The target is an XRE family transcriptional regulator from Gammaproteobacteria.

Target sequence: MDIGVAFGRAVKLRRTELDLSQEELADAAGLARSFVSGIERGVSSASVQSVWKLSVALDCLPSDLWLSAERVYRDAKKR

Starting nanobody, numbered sequentially along the chain: QVQLVESGGGLVQPGGSLRLSCAASGFTFSYRSMNWVRQPPGKGLEWVSGIRGRGYIKTYADSVEGRFTIIRDNDKKMVYLQMTSLKTEDTAVYYCAREEPGGVMGSISSLAVEGQGTQVTVSS

All structures and binding effects are computed, not measured, and may be mistaken.

The first candidate carries Tyr56Gly, in the binder's CDR2, and is predicted to stick to the target far worse than the starting design, which remains the template. Tyr56 rests against target Asp59 and hydrogen-bonds to it through the backbone. With glycine, no reliable complex emerges. Glycine could still offer the backbone bond, so the loss probably reflects the missing ring or a looser loop.

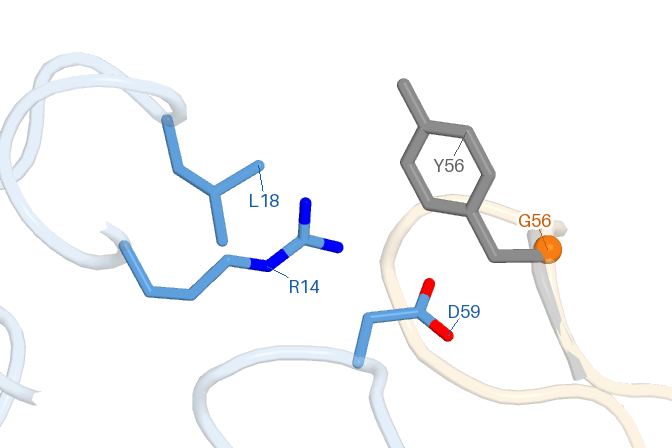
Tyr56Gly laid onto the template's pose, with the old side chain in gray, the new residue in orange and target Arg14, Leu18 and Asp59 in blue. Here and below, any dashes link polar atoms that lie close in one sampled model; the text counts only contacts that most of the models share.

For Arg52Gly, also in CDR2, the binding prediction is roughly no change, and the template is kept. Arg52 hydrogen-bonds to the backbone of target Ser55 and Cys60 and lies against Val56 and Asp59, whereas glycine only grazes Asp59. Binder Arg54 also loses its packing on Asp59. New contacts may compensate: binder Tyr56 meets target Arg14, binder Ile57 meets Asp59, and binder Gly102 forms a backbone-to-backbone hydrogen bond with target Ala28.

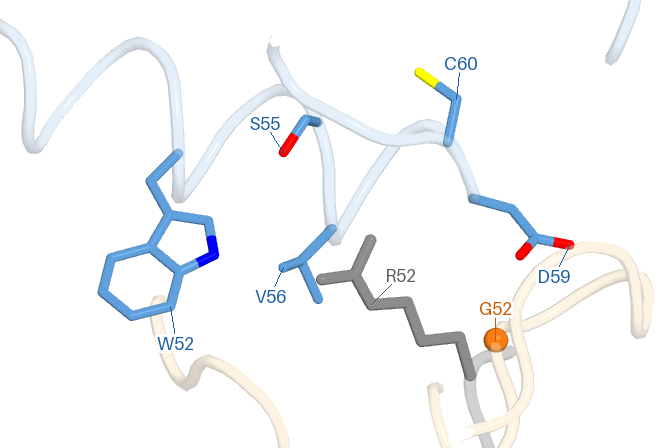
Arg52Gly with target Trp52, Ser55, Val56, Asp59 and Cys60.

The CDR3 mutation Gly102Gln greatly reduces predicted binding relative to the template. Gly102 brushes target Ala28, Ala29, Trp52 and Lys53, and the glutamine variant cannot be placed on the target with confidence. There may be too little room for a side chain between these helical residues.

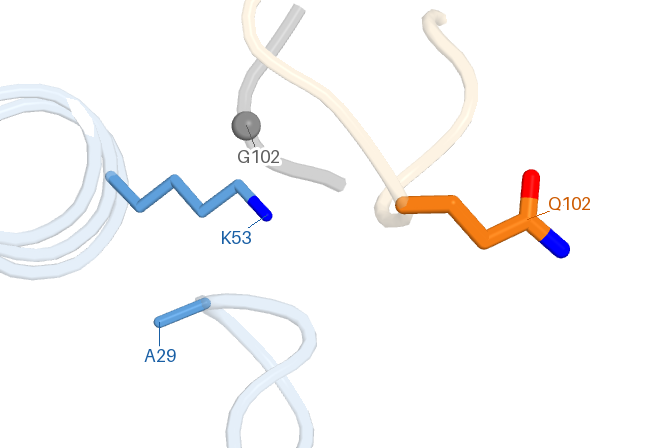
Gly102Gln laid onto the template's pose, beside target Ala29 and Lys53.

Once Gly55Tyr is made in CDR2, the modelled interaction is severely undermined. The backbone of Gly55 hydrogen-bonds to target Asp59, as do those of binder Arg54, Tyr56 and Ile57. Tyrosine leaves the binding mode unresolved, perhaps because it distorts the turn that points these backbone groups at one aspartate.

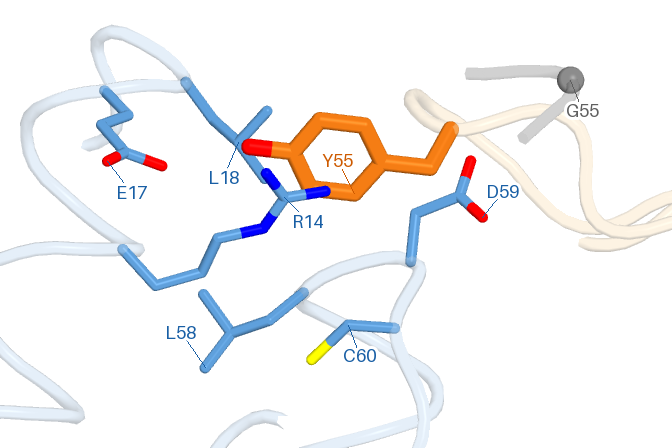
Gly55Tyr superposed on the template's pose, with target Arg14, Glu17, Leu18, Leu58, Asp59 and Cys60.

The binder bearing Pro101Gly in CDR3 is expected to hold the target far less well than the template. Pro101 only skims target Asp27, Ala28, Ala29 and Gly30, yet the glycine variant has no dependable bound position. Exchanging the most constrained residue for the most flexible may loosen the loop, and it also removes a small nonpolar surface.

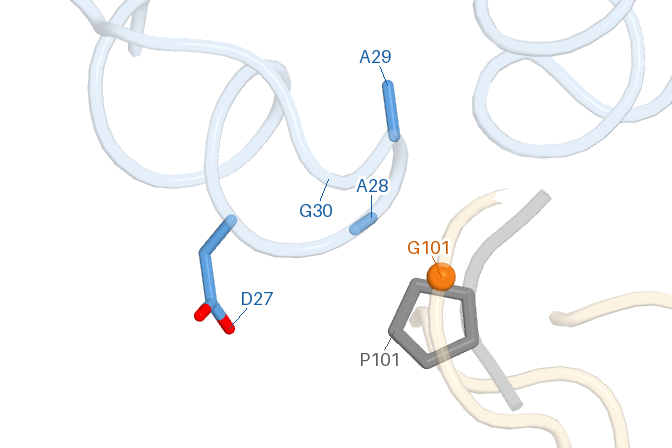
Pro101Gly with target Asp27, Ala28, Ala29 and Gly30.

The prediction for Gly103Glu, further along CDR3, is a gain in binding, and this candidate becomes the template. The backbone hydrogen bond from Gly103 to target Trp52 disappears, and glutamate makes only faint contact with that residue. Its neighbors engage more closely, however: binder Gly102 forms a backbone-to-backbone hydrogen bond with target Ala29, and binder Val104 adds packing against target Gln49 and Lys53. The benefit therefore seems to come from how the loop sits.

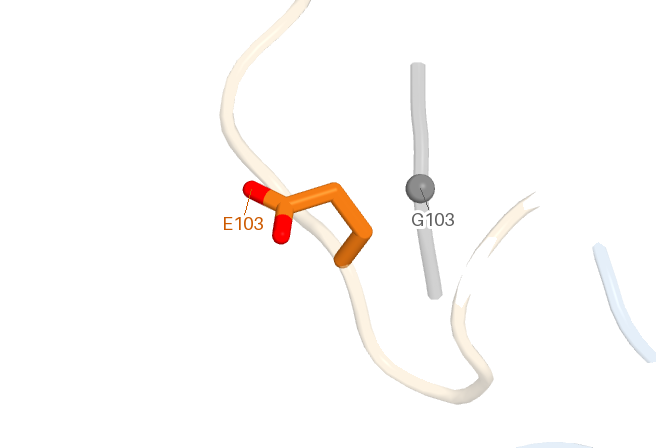
Gly103Glu, with no target residue near enough to be drawn.

Added to the Glu103 template, Pro101Ile improves predicted binding and is carried forward. Like proline, isoleucine lightly touches the target from Asp27 to Gly30. Meanwhile, the bond between binder Gly102 and target Ala29 is lost, as is a contact between binder Tyr31 and target Leu20, so the contacts do not explain the gain. A branched nonpolar side chain may support the loop in a way that glycine cannot.

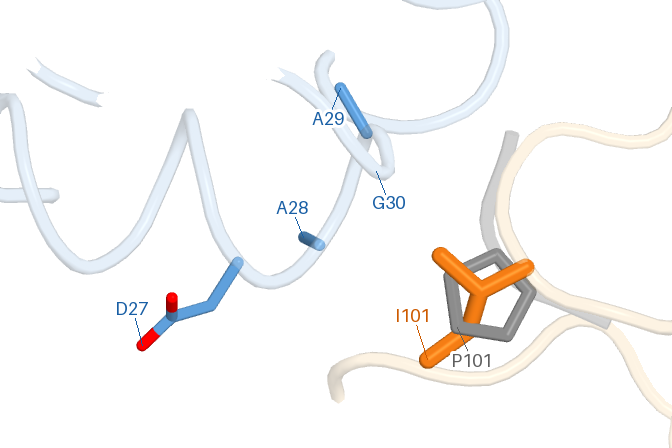
Pro101Ile beside the target stretch from Asp27 to Gly30.

When Arg52Gly is made again, now alongside Ile101 and Glu103, the computed interaction is greatly weakened. The mutation removes the side chain that bonds to the backbone of target Ser55 and Cys60 and packs against Val56 and Asp59, and this time no credible complex results. The compensating contacts seen earlier may be unavailable with the altered CDR3. A mutation tolerated in one background need not be tolerated in another.

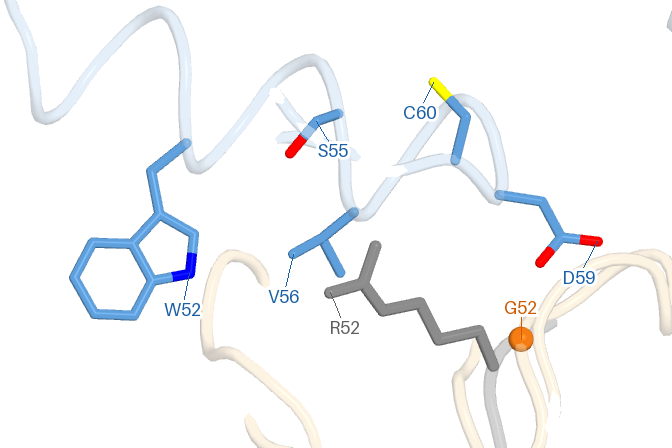
Arg52Gly in the later template, with target Trp52, Ser55, Val56, Asp59 and Cys60.

The candidate with Ile101Tyr is predicted to bind far worse than the template. The light contact of isoleucine with target Asp27 through Gly30 gives way to an uncertain placement of the whole binder. An aromatic ring may be too large to fit against the end of this target helix.

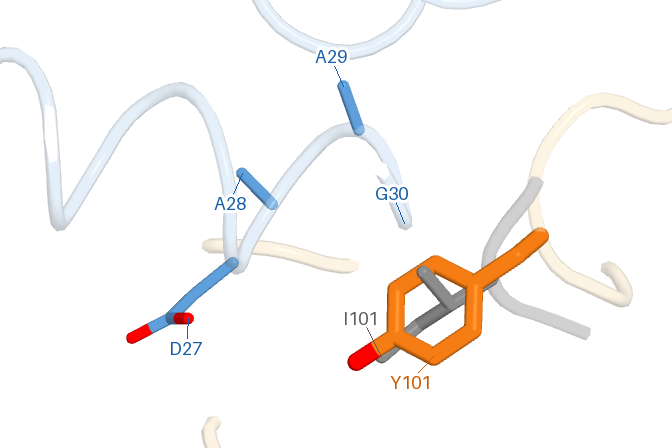
Ile101Tyr with target Asp27, Ala28, Ala29 and Gly30.

For Gly102Lys, the computed result is a large loss of binding. In this template Gly102 just reaches target Ala29 and Lys53, and lysine yields no well-defined complex. Repulsion from Lys53 could contribute, but neutral glutamine also fares badly, so limited space or a need for glycine's backbone freedom is the likelier cause.

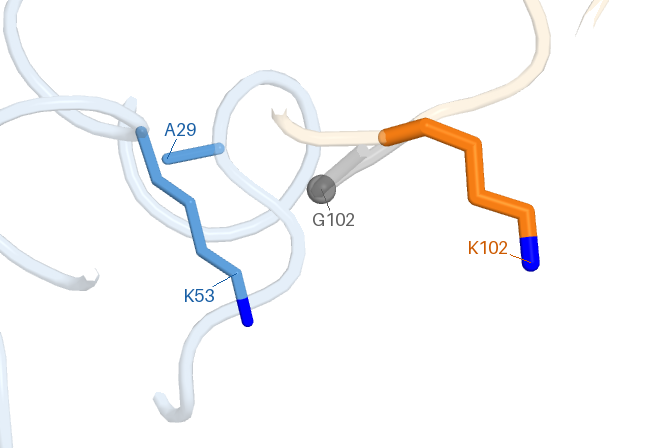
Gly102Lys next to target Ala29 and Lys53.

The effect of Ile101Lys is to reduce predicted binding sharply. Where isoleucine only brushes the surface, lysine packs against target Asp27 and forms a salt bridge with it. These added contacts do not account for the loss. An exposed ion pair often gains little over hydration of the separate charges, and the variants at this position suggest that a compact nonpolar side chain matters more.

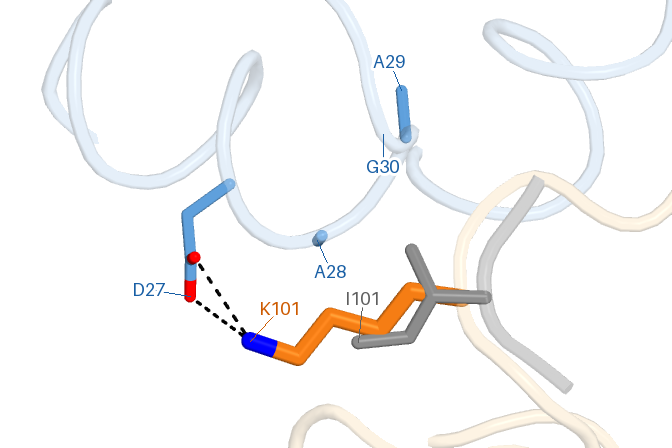
Ile101Lys with target Asp27 and the adjoining Ala28, Ala29 and Gly30.

With Gly55Lys in place, the modelled interaction is badly undermined. Glycine's backbone bonds to target Asp59, and although lysine could in principle pair with that acid, the variant finds no convincing position on the target. The similar result with tyrosine points to a problem with adding a side chain here, whatever its charge.

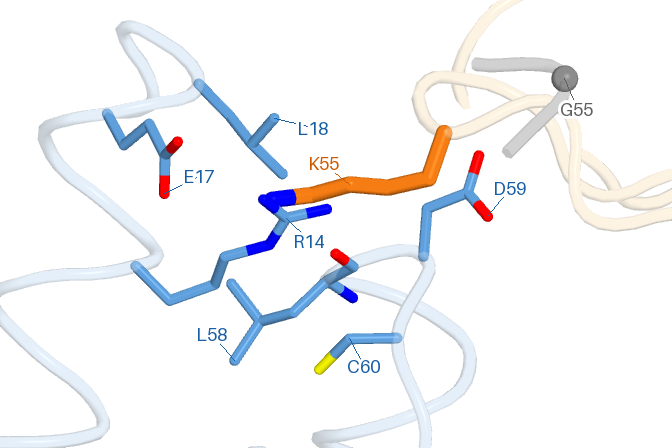
Gly55Lys laid onto the template's pose, with target Arg14, Glu17, Leu18, Leu58, Asp59 and Cys60.

The binder bearing Arg52Ile is expected to stick far more weakly than the template. Isoleucine keeps some of the nonpolar bulk that arginine lays against target Val56 and Asp59, but its side chain cannot hydrogen-bond to the backbone of Ser55 and Cys60. No trustworthy complex is obtained, suggesting that this template relies on arginine's reach and polar tip.

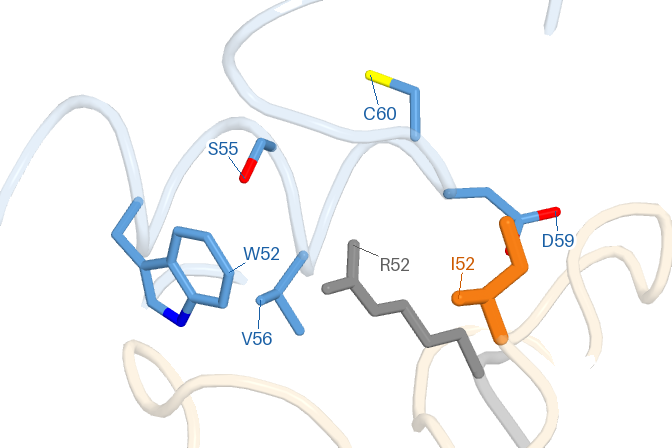
Arg52Ile with target Trp52, Ser55, Val56, Asp59 and Cys60.

The binding prediction for Tyr31Thr, in CDR1, is a gain, and the mutation joins Ile101 and Glu103 in the template. Tyr31 lies against target Glu24 and Ala28, while threonine keeps only the Ala28 contact, so the contacts alone do not explain the improvement. The tyrosine's hydrogen bond to Glu24 in the starting design is already absent before this mutation, and a smaller residue may fit more easily beside the helix.

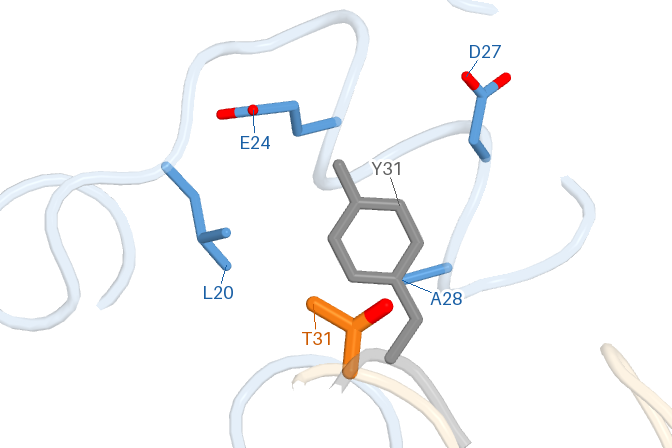
Tyr31Thr with target Leu20, Glu24, Asp27 and Ala28.

Relative to this template, the CDR3 mutation Val104Asp greatly reduces computed binding. Valine nestles against Gln49, Trp52 and Lys53 on one face of a target helix, whereas aspartate leaves them and contacts target Val56. A carboxylate is probably a poor match for the surface formed by the tryptophan ring and the aliphatic parts of its neighbors, despite the nearby lysine charge.

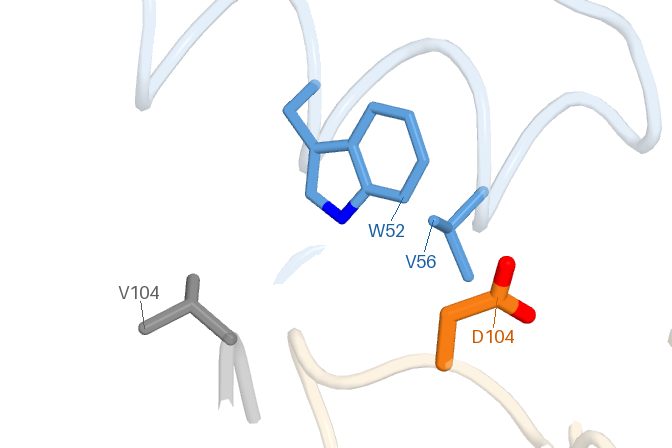
Val104Asp with target Trp52 and Val56, the template binder being laid onto the new pose.

Once Val104Thr is made, the predicted interaction is about the same as in the template, which keeps its valine. Threonine retains the packing against target Gln49, Trp52 and Lys53. The two residues have nearly the same branched outline, so this site appears to select for shape and to accept a hydroxyl group.

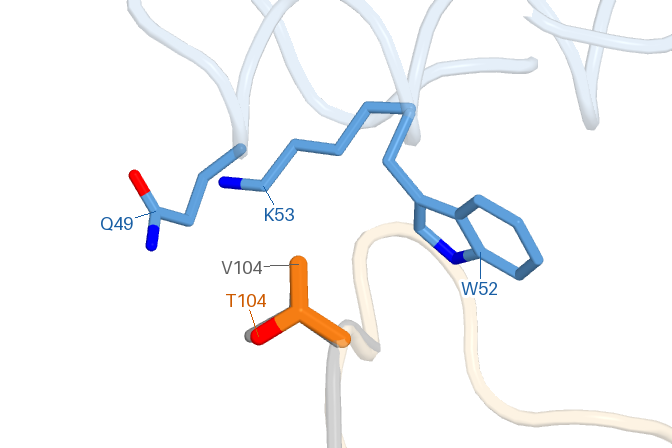
Val104Thr with target Gln49, Trp52 and Lys53.

The candidate carrying Gly55Ala is predicted to hold the target far less well than the template. In place of the glycine backbone bond to target Asp59, there is no reliably defined interface. Even a methyl group has the same effect as tyrosine or lysine, which suggests that the turn needs either very close clearance or a backbone conformation that only glycine adopts easily.

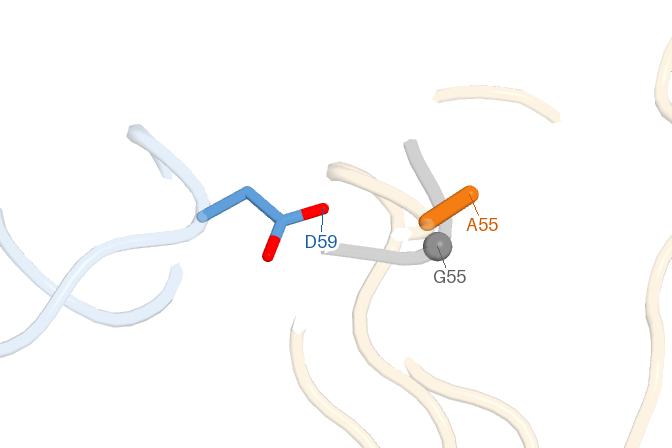
Gly55Ala superposed on the template's pose, beside target Asp59.

For Val104Tyr, the prediction is a loss of binding, though a smaller one than with aspartate. Valine's packing against target Gln49, Trp52 and Lys53 shrinks to a glancing contact between tyrosine and Trp52. The ring seems too large to settle where valine and threonine fit, even with an aromatic partner close by.

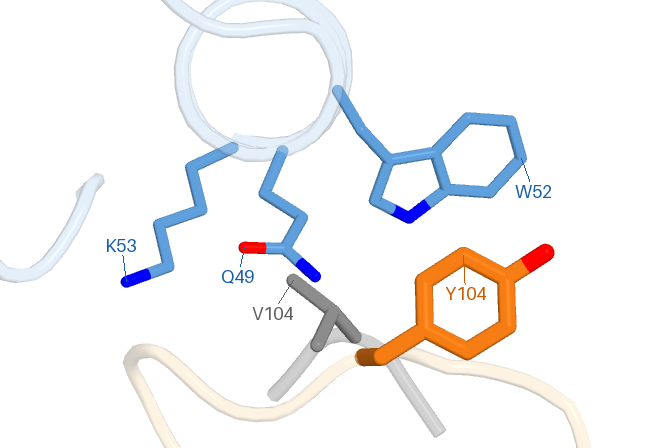
Val104Tyr with target Gln49, Trp52 and Lys53.

The CDR2 mutation Gly53Asn strongly reduces modelled binding relative to the template. Gly53 makes only marginal contact with target Asp59, and asparagine forms a hydrogen bond to the backbone of target Ala57. The new bond does not explain the loss, but accommodating the side chain may strain the loop that surrounds Asp59.

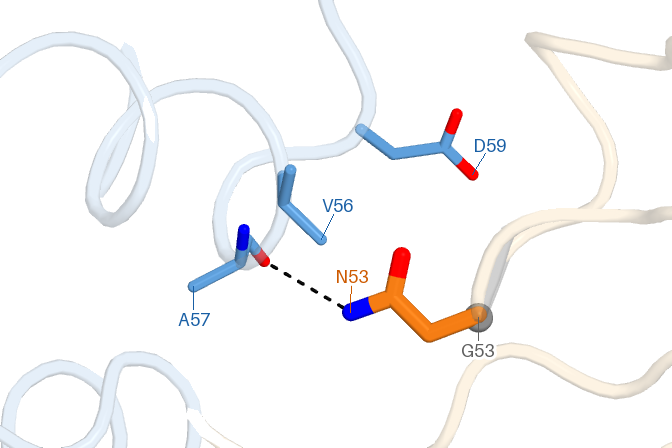
Gly53Asn with target Val56, Ala57 and Asp59.

The best design overall combines Tyr31Thr, Pro101Ile and Gly103Glu. It is predicted to bind far better than the starting nanobody, and its interface is modelled with confidence.

Final sequence: QVQLVESGGGLVQPGGSLRLSCAASGFTFSTRSMNWVRQPPGKGLEWVSGIRGRGYIKTYADSVEGRFTIIRDNDKKMVYLQMTSLKTEDTAVYYCAREEIGEVMGSISSLAVEGQGTQVTVSS

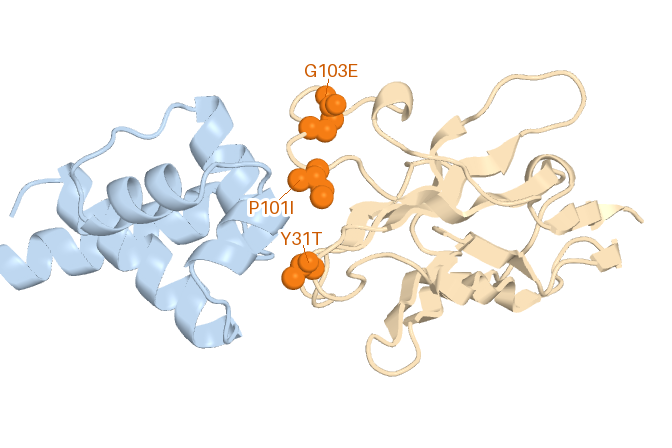
The whole final complex, with the target in pale blue, the binder in pale orange and the side chains that differ from the start as orange spheres.

The predictions favor a binder whose CDR2 holds target Asp59 through the backbone of Arg54, Gly55, Tyr56 and Ile57. Around this center, binder Arg52 hydrogen-bonds to the backbone of target Ser55 and Cys60, and binder Tyr56 rests against Asp59. Binder Arg54 also engages target Leu18, and binder Ile57 lies against target Cys60 and Leu61, although neither position is varied here. Arginine is the safest choice at binder position 52, where glycine is tolerated only in the starting background, and tyrosine is strongly preferred to glycine at 56. Every side chain tried in place of binder Gly53, Gly55 or Gly102 carries a large predicted cost.

In CDR3, the predictions favor a small branched residue, valine or threonine, at position 104 to pack against target Gln49, Trp52 and Lys53, and they disfavor aspartate and tyrosine there. Position 101 does best with a medium-sized nonpolar side chain, with isoleucine ahead of proline and with glycine, tyrosine and lysine to be avoided. Glutamate is preferred to glycine at 103, apparently through its effect on neighboring residues, and in CDR1 threonine is preferred to tyrosine at 31, beside target Ala28. Across these positions, preserving loop shape and close fit appears to serve predicted binding better than adding an isolated salt bridge or hydrogen bond.